Side-chain replacements in a minibinder against EzrA

The target was the septation ring formation regulator EzrA from Mycoplasmatota.

Target sequence: MYDDEVRAREQLKEIQEFLKQCKNKMRTYKLPVITDNYFVQLSEANEAIEEVKKELDKKPIVINVLNTRVDTARDLVLKLYNTTNEMVRMAQCAEIAIVYGNRYRGYDEVDAGLDDARGKFFAGDYKKSLDLAIRTISLVDEDITKKLFNNEGY

Starting binder sequence: MTREEVFEKAKAYLEELLKLVPKEKAERSYQKILNELDGLIDWWGADEYDDGDLNFFENFVKKAVKQ

Computed backbone of the complex, before any changes:
Amino acid sequence: MYDDEVRAREQLKEIQEFLKQCKNKMRTYKLPVITDNYFVQLSEANEAIEEVKKELDKKPIVINVLNTRVDTARDLVLKLYNTTNEMVRMAQCAEIAIVYGNRYRGYDEVDAGLDDARGKFFAGDYKKSLDLAIRTISLVDEDITKKLFNNEGY
Amino acid sequence: MTREEVFEKAKAYLEELLKLVPKEKAERSYQKILNELDGLIDWWGADEYDDGDLNFFENFVKKAVKQ
Repeated sequence: MYDDEVRAREQLKEIQEFLKQCKNKMRTYKLPVITDNYFVQLSEANEAIEEVKKELDKKPIVINVLNTRVDTARDLVLKLYNTTNEMVRMAQCAEIAIVYGNRYRGYDEVDAGLDDARGKFFAGDYKKSLDLAIRTISLVDEDITKKLFNNEGY
Repeated sequence: MTREEVFEKAKAYLEELLKLVPKEKAERSYQKILNELDGLIDWWGADEYDDGDLNFFENFVKKAVKQ
């Protein structure tokens, strides 16, 4: 009982730290568009955290319910954390590619393609923005993925 | 920015967006979205707010108006 309650409070603290990291990333990276469902995921994560707090305040605490609430909160916060990281990473990579590609805007096809990539970026489609930028630059720079991302997935 | 300042900036943005939708929707939505925004800023809980915080709240408002 006591050890289970202490562990749940420690797990809640770790879960809240992940949520704080999400907040820090979102305030740091001023994304022009936040993806669909982000605010739904945030609401679900926050509600799950509140359900853990409510269970910890009960007398008596039902350990199986407490553990279920903690697992739910962890899953939802990690889902939000993964969504946050992916959105930020795609936006950062797209910016890097577009900025690098500006050196080739003397080619009309590159100029047009990078304008399209920038359009996707400001529409919030960061993955398409990055894909367009890479394909466009590849017309004149065959090693672009290696140069910018060391041939690792973006 | 103080909490009051960031709230007023996000509220002004909400009011601009609502000019672009039918008046019936704007009237039904305004107070609900404003209450949700107020709660979000309280939950966010910063001592001071910057442009990054405002950007997040404006994104919330934009999504709420579309719904």

All structures and binding outcomes described here were computed rather than measured.

The first design, Asp53Tyr/Phe60Val, changed two residues in helix 3 of the starting binder, which served as the template. Asp53 had formed a salt bridge with target Arg27, and Phe60 had rested against target Phe39. The variant was predicted to bind far worse. It had no reliable placement on the target, perhaps because a charge pair and an aromatic contact were removed together.

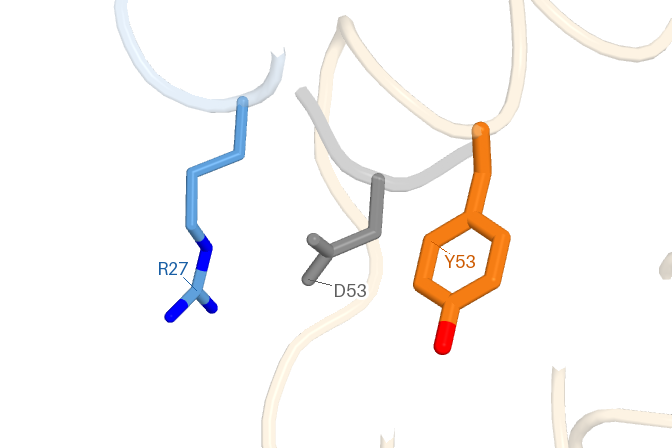
Asp53Tyr beside target Arg27, with the old side chain gray, the new one orange and target residues blue. Dashes in these pictures mark polar contacts in a single prediction; some don't hold up in repeat predictions, and the text doesn't count them.

Phe56Tyr/Phe60Pro again altered Phe60, along with a ring that had lain among target Met26, Ile34, Tyr38, Phe39 and Leu42. Relative to the template, these replacements greatly weakened the predicted association, and no dependable complex emerged. Proline lacks the amide hydrogen that a helix needs and may have distorted helix 3, although this design could not separate the two changes.

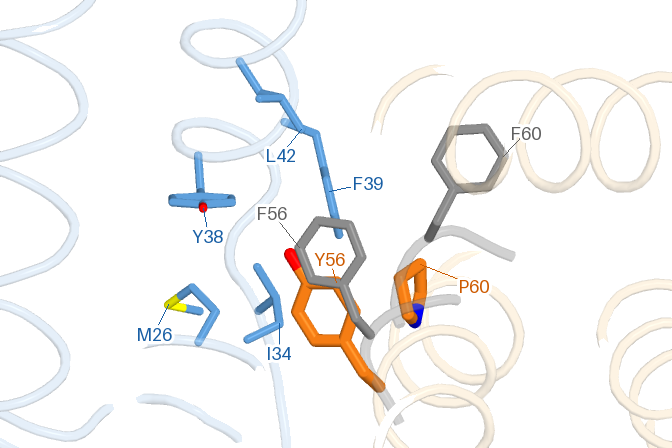
Phe56Tyr/Phe60Pro with target Met26, Ile34, Tyr38, Phe39 and Leu42.

In Leu40Tyr/Asp50Ala, the old leucine in helix 2 had only grazed target Leu42, while the aspartate in the following loop had paired with target Arg27. This variant was expected to be a much weaker binder than the template. Its position was uncertain, and either the lost charge or the added bulk could have been responsible.

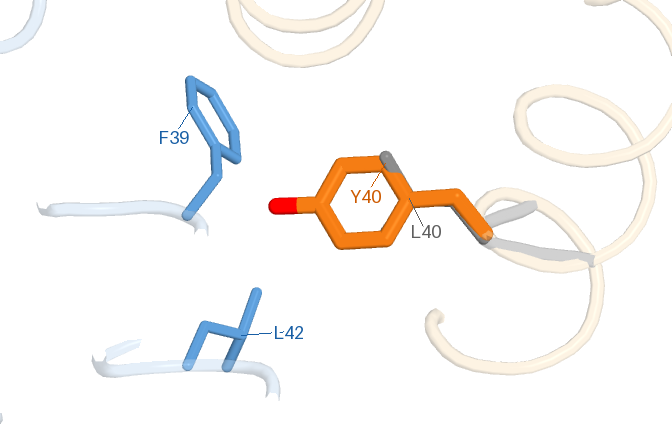
Leu40Tyr with target Phe39 and Leu42.

Asp51Ser/Phe60Glu combined a change at the edge of the interface, near target Lys30, with a change to the ring that met target Phe39. The modelled interaction lost much of its strength, and the binder found no well-defined orientation. A carboxylate is probably a poor neighbor for Phe39, since a nonpolar ring offers little compensation for the water that a charged group must shed.

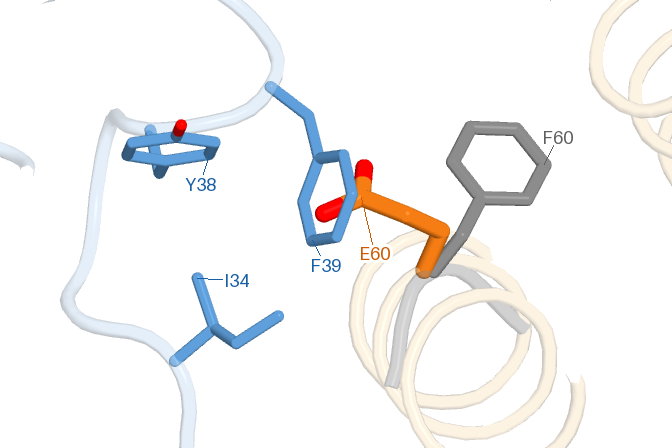
Phe60Glu with target Ile34, Tyr38 and Phe39.

Trp44Gln/Gly52Trp/Asn59Leu came next. Trp44 had leaned on target Lys23, and Gly52 had skimmed target Met26, Arg27 and Lys30. Asn59 had touched target Val33, Ile34 and Phe39 and hydrogen-bonded to the Ile34 backbone. The replacements made predicted binding far worse and left the complex unresolved. Leucine cannot make that side-chain hydrogen bond, and tryptophan may not have fitted the space of a glycine.

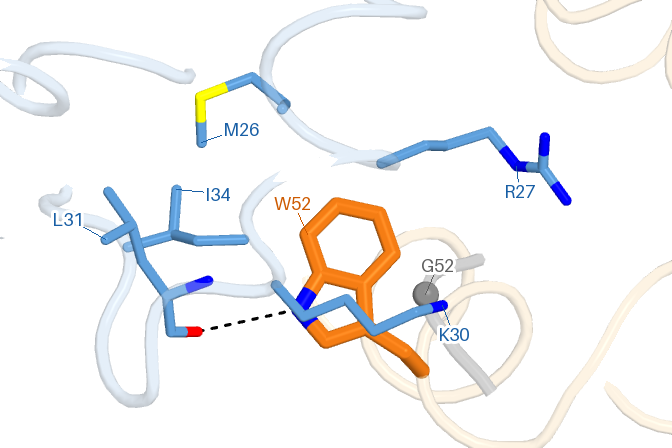
Gly52Trp with target Met26, Arg27, Lys30, Leu31 and Ile34.

Gly39Lys/Asn59Gln changed a helix 2 glycine with no consistent target contact and lengthened the amide that bonded to target Ile34. The variant was predicted to bind better and became the template. Gln59 kept the old contacts and also reached the backbone of target Pro32, while Lys39 stayed clear of the target. Binder Trp44 moved from target Lys23 to Met26 and Arg27, Asp50 paired with target Lys30, and Trp43 let go of target Asn46. The added hydrogen bond may have helped, as may a helix steadied by the removal of glycine.

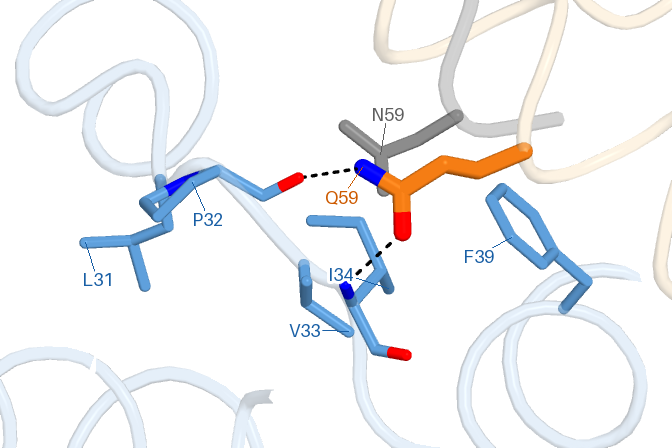
Asn59Gln with target Leu31, Pro32, Val33, Ile34 and Phe39.

Leu40Phe/Asp50Pro replaced a leucine that now touched target Phe39 and the aspartate paired with target Lys30. The computed association was far weaker than that of the template. Phe40 contacted target Phe39 and Leu42, and Pro50 met target Arg27, but the salt bridge was gone, as was a hydrogen bond from binder Asn55 to the target Pro32 backbone. The extra nonpolar contact apparently did not make up for these polar losses.

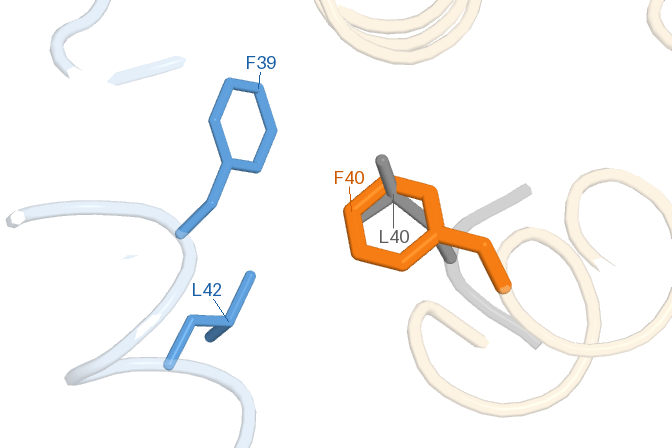
Leu40Phe with target Phe39 and Leu42.

In Ala46Pro/Asp51Glu/Lys63Phe, the loop residue Ala46 had brushed target Arg27, and Asp51 had lacked a regular partner. Lys63, in helix 3, had lain against target Asp36 and Phe39, forming a salt bridge with Asp36 and a hydrogen bond to the target Ile34 backbone. The variant was predicted to be a much stronger binder and became the template. Pro46 settled against Arg27, Glu51 remained unengaged, and Phe63 covered target Asp36, Phe39 and Val40, while binder Lys66 took over the salt bridge. Wider nonpolar coverage and a stiffer loop were both plausible contributors.

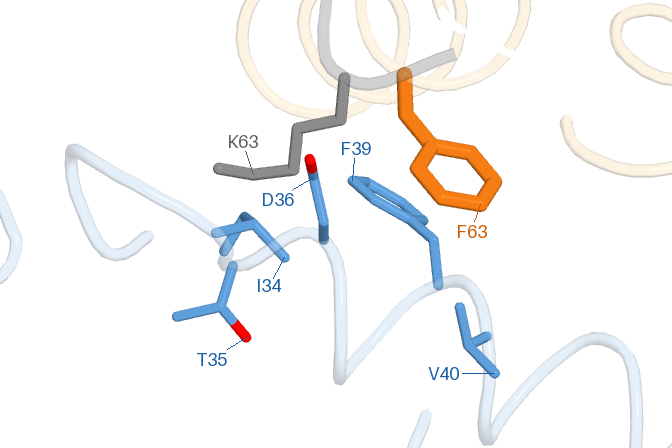
Lys63Phe with target Ile34, Thr35, Asp36, Phe39 and Val40.

Pro46Leu/Lys66Thr exchanged the proline on target Arg27 and the lysine paired with target Asp36. The modelled interaction kept about the same strength, and the template was retained. Leu46 still rested on Arg27, Thr66 made no lasting contact, and binder Trp44 gained contacts with target Lys23 and Arg27. Neither the proline nor the salt bridge seemed indispensable, although opposing effects could have cancelled.

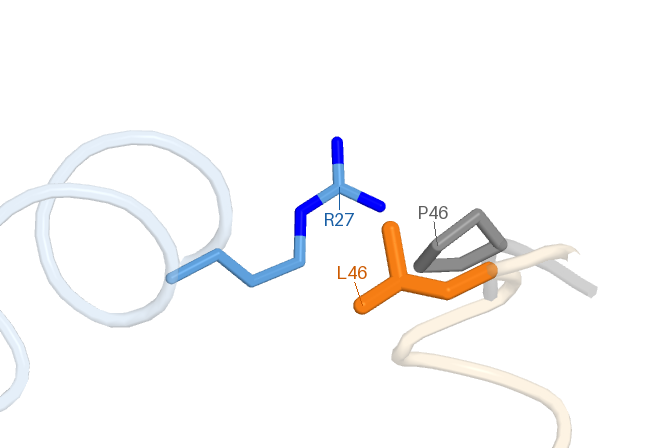
Pro46Leu with target Arg27.

Phe56Tyr/Gln59Asn added a hydroxyl to the ring lying on target Ile34, Tyr38 and Phe39, and shortened the amide bonded to the target backbone at Pro32 and Ile34. These replacements improved predicted binding and were carried into the template. Tyr56 hydrogen-bonded to Tyr38 and also touched target Met26. Asn59 kept the Ile34 bond but gave up Pro32 and Val33, while binder Asn55 gained a bond to the target Leu31 backbone. Tyrosine plausibly suited a nonpolar patch with a polar partner nearby, which pointed to Pro60 as the likelier liability in the earlier Phe56Tyr/Phe60Pro design.

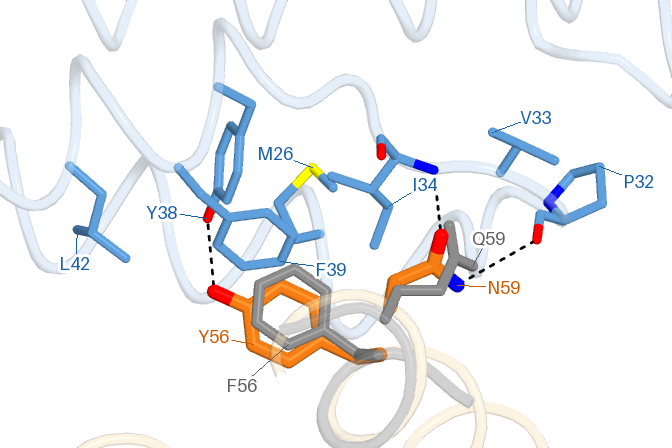
Phe56Tyr/Gln59Asn with target Met26, Pro32, Val33, Ile34, Tyr38, Phe39 and Leu42.

Pro46Asn/Asp50Trp/Phe63Trp altered the proline on target Arg27, the aspartate paired with target Lys30, and the ring over target Asp36, Phe39 and Val40. The variant was expected to bind far worse. With no trustworthy model of the complex, the cause remained open, though the loop had lost a charge and two large indoles had to be accommodated.

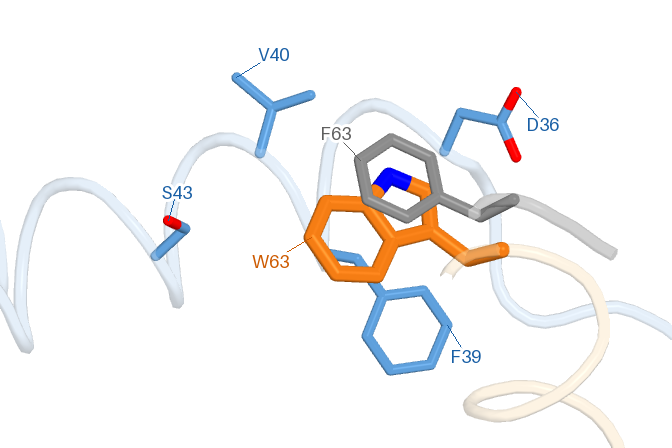
Phe63Trp with target Asp36, Phe39, Val40 and Ser43.

Trp44Asp/Pro46Glu put acids in place of the tryptophan spanning target Lys23, Met26 and Arg27 and the proline beside Arg27. The predicted association weakened sharply. Both new residues formed salt bridges with Arg27, as did binder Asp53, but binder Trp43 lost its hold on target Leu19, Lys23 and Leu42. Although basic, this part of the target seemed to reward nonpolar contact more than additional acids crowded around one arginine.

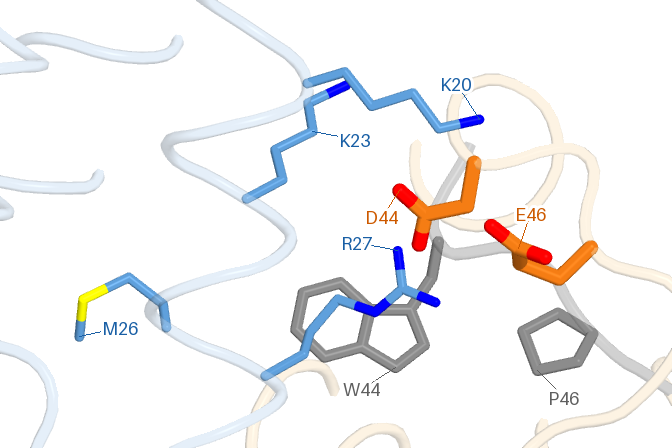
Trp44Asp/Pro46Glu with target Lys20, Lys23, Met26 and Arg27.

In Leu40Met/Asn55His, the leucine had been at the margin of target Leu42, and the asparagine in helix 3 had hydrogen-bonded to the target backbone at Leu31 and Pro32. The variant was computed to be a weaker binder than the template. Met40 touched target Phe39, while His55 lay against Pro32 and bonded to its backbone but missed Leu31. The compact amide probably matched this target loop better than the imidazole did, though methionine may also have contributed.

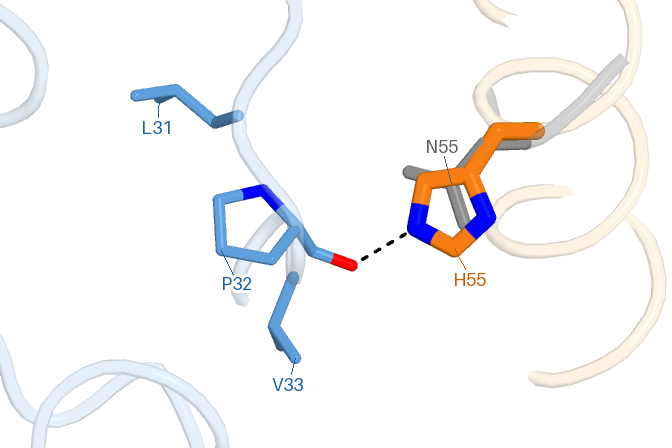
Asn55His with target Leu31, Pro32 and Val33.

Asp50Arg/Phe63Trp/Lys66Thr changed the binder's partners for target Lys30 and Asp36, together with the ring that reached target Val40. The modelled interaction lost considerable strength. Arg50 placed a positive charge near target Arg27, Trp63 kept Asp36 and Phe39 but missed Val40, and Thr66 made no regular contact. Binder Asp53 switched from Lys30 to Arg27, and Asn55 lost its bond to target Pro32. Because Lys66Thr had been tolerated earlier, charge repulsion and the fit of the indole were the likelier causes.

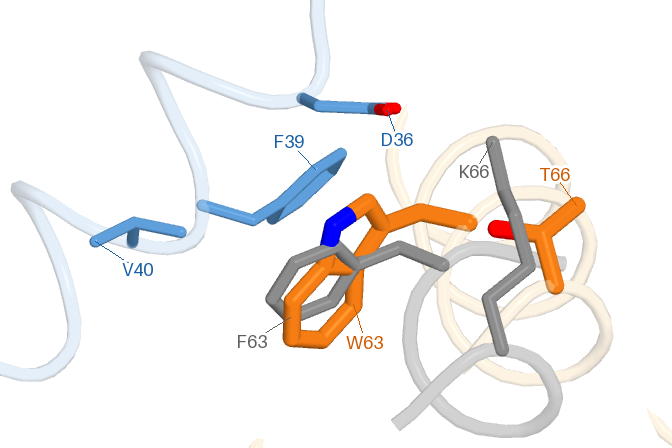
Phe63Trp/Lys66Thr with target Asp36, Phe39 and Val40.

Trp43Gly/Trp44Tyr replaced both adjacent tryptophans of helix 2. Trp43 had covered target Leu19, Lys23 and Leu42, and Trp44 had covered target Lys23, Met26 and Arg27. The changes made predicted binding much worse. Gly43 hardly reached Lys23, while Tyr44 turned to target Lys20, bonding to its backbone, and made a main-chain hydrogen bond to Arg27. These polar contacts probably could not replace the surface buried by the indoles.

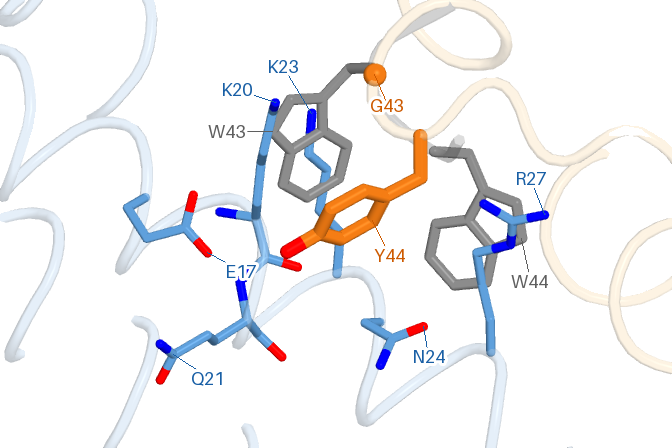
Trp43Gly/Trp44Tyr with target Glu17, Lys20, Gln21, Lys23, Asn24 and Arg27.

In Asp50Ser/Gly52Pro/Phe63Leu, the aspartate had paired with target Lys30, the glycine had just reached that lysine, and the phenylalanine had lain over target Asp36, Phe39 and Val40. The variant was predicted to bind far worse and adopted no convincing position. The lost charge, a proline near the start of helix 3 and the smaller side chain at 63 could each have played a part.

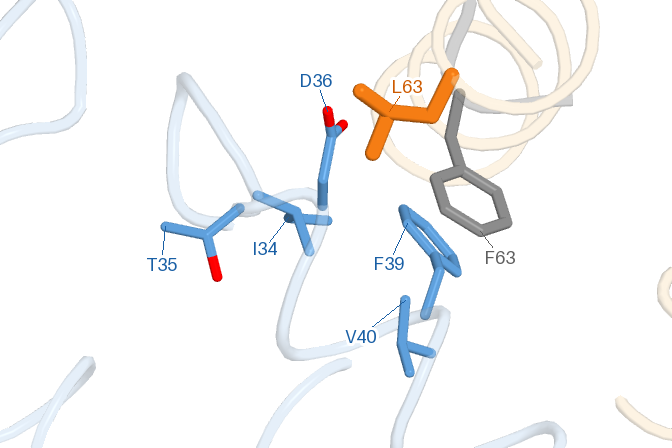
Phe63Leu with target Ile34, Thr35, Asp36, Phe39 and Val40.

The best design overall was therefore the template established by Phe56Tyr/Gln59Asn. It carried Gly39Lys/Ala46Pro/Asp51Glu/Phe56Tyr/Lys63Phe, with position 59 returned to asparagine. Its interface was modelled with confidence, and it was predicted to bind far better than the starting design.

Final binder sequence: MTREEVFEKAKAYLEELLKLVPKEKAERSYQKILNELDKLIDWWGPDEYDEGDLNYFENFVKFAVKQ

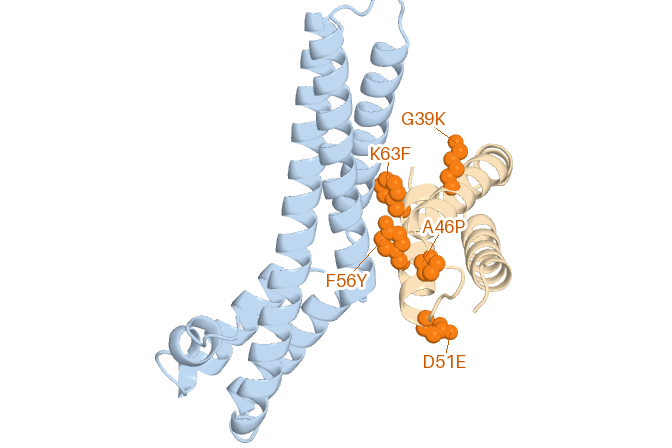
The whole final complex, with the target pale blue, the binder pale orange and side chains that differ from the start as orange spheres.

The predictions favored an aromatic core on this target, although replacements always came in groups and the preferences of single positions were inferred. Binder Trp43 and Trp44 covered the surface formed by target Leu19, Lys23, Met26, Arg27 and Leu42. Binder Tyr56, Phe60 and Phe63 gathered around target Phe39, with Tyr56 bonding to target Tyr38 and Phe63 extending to target Val40. Around this core, the favored groups were side-chain amides at binder positions 55 and 59, for the target backbone from Leu31 to Ile34, and aspartates at 50 and 53, for target Lys30 and Arg27. Binder position 46 accepted proline or leucine against Arg27, and Lys66 appeared optional.

The predictions disfavored designs that removed either tryptophan, Phe60 or Asp50, set a positive charge near target Arg27, or traded nonpolar contact there for more acids. Designs with proline in helix 3, a larger residue at binder position 40 or 52, or tryptophan or leucine in place of Phe63 also fared worse.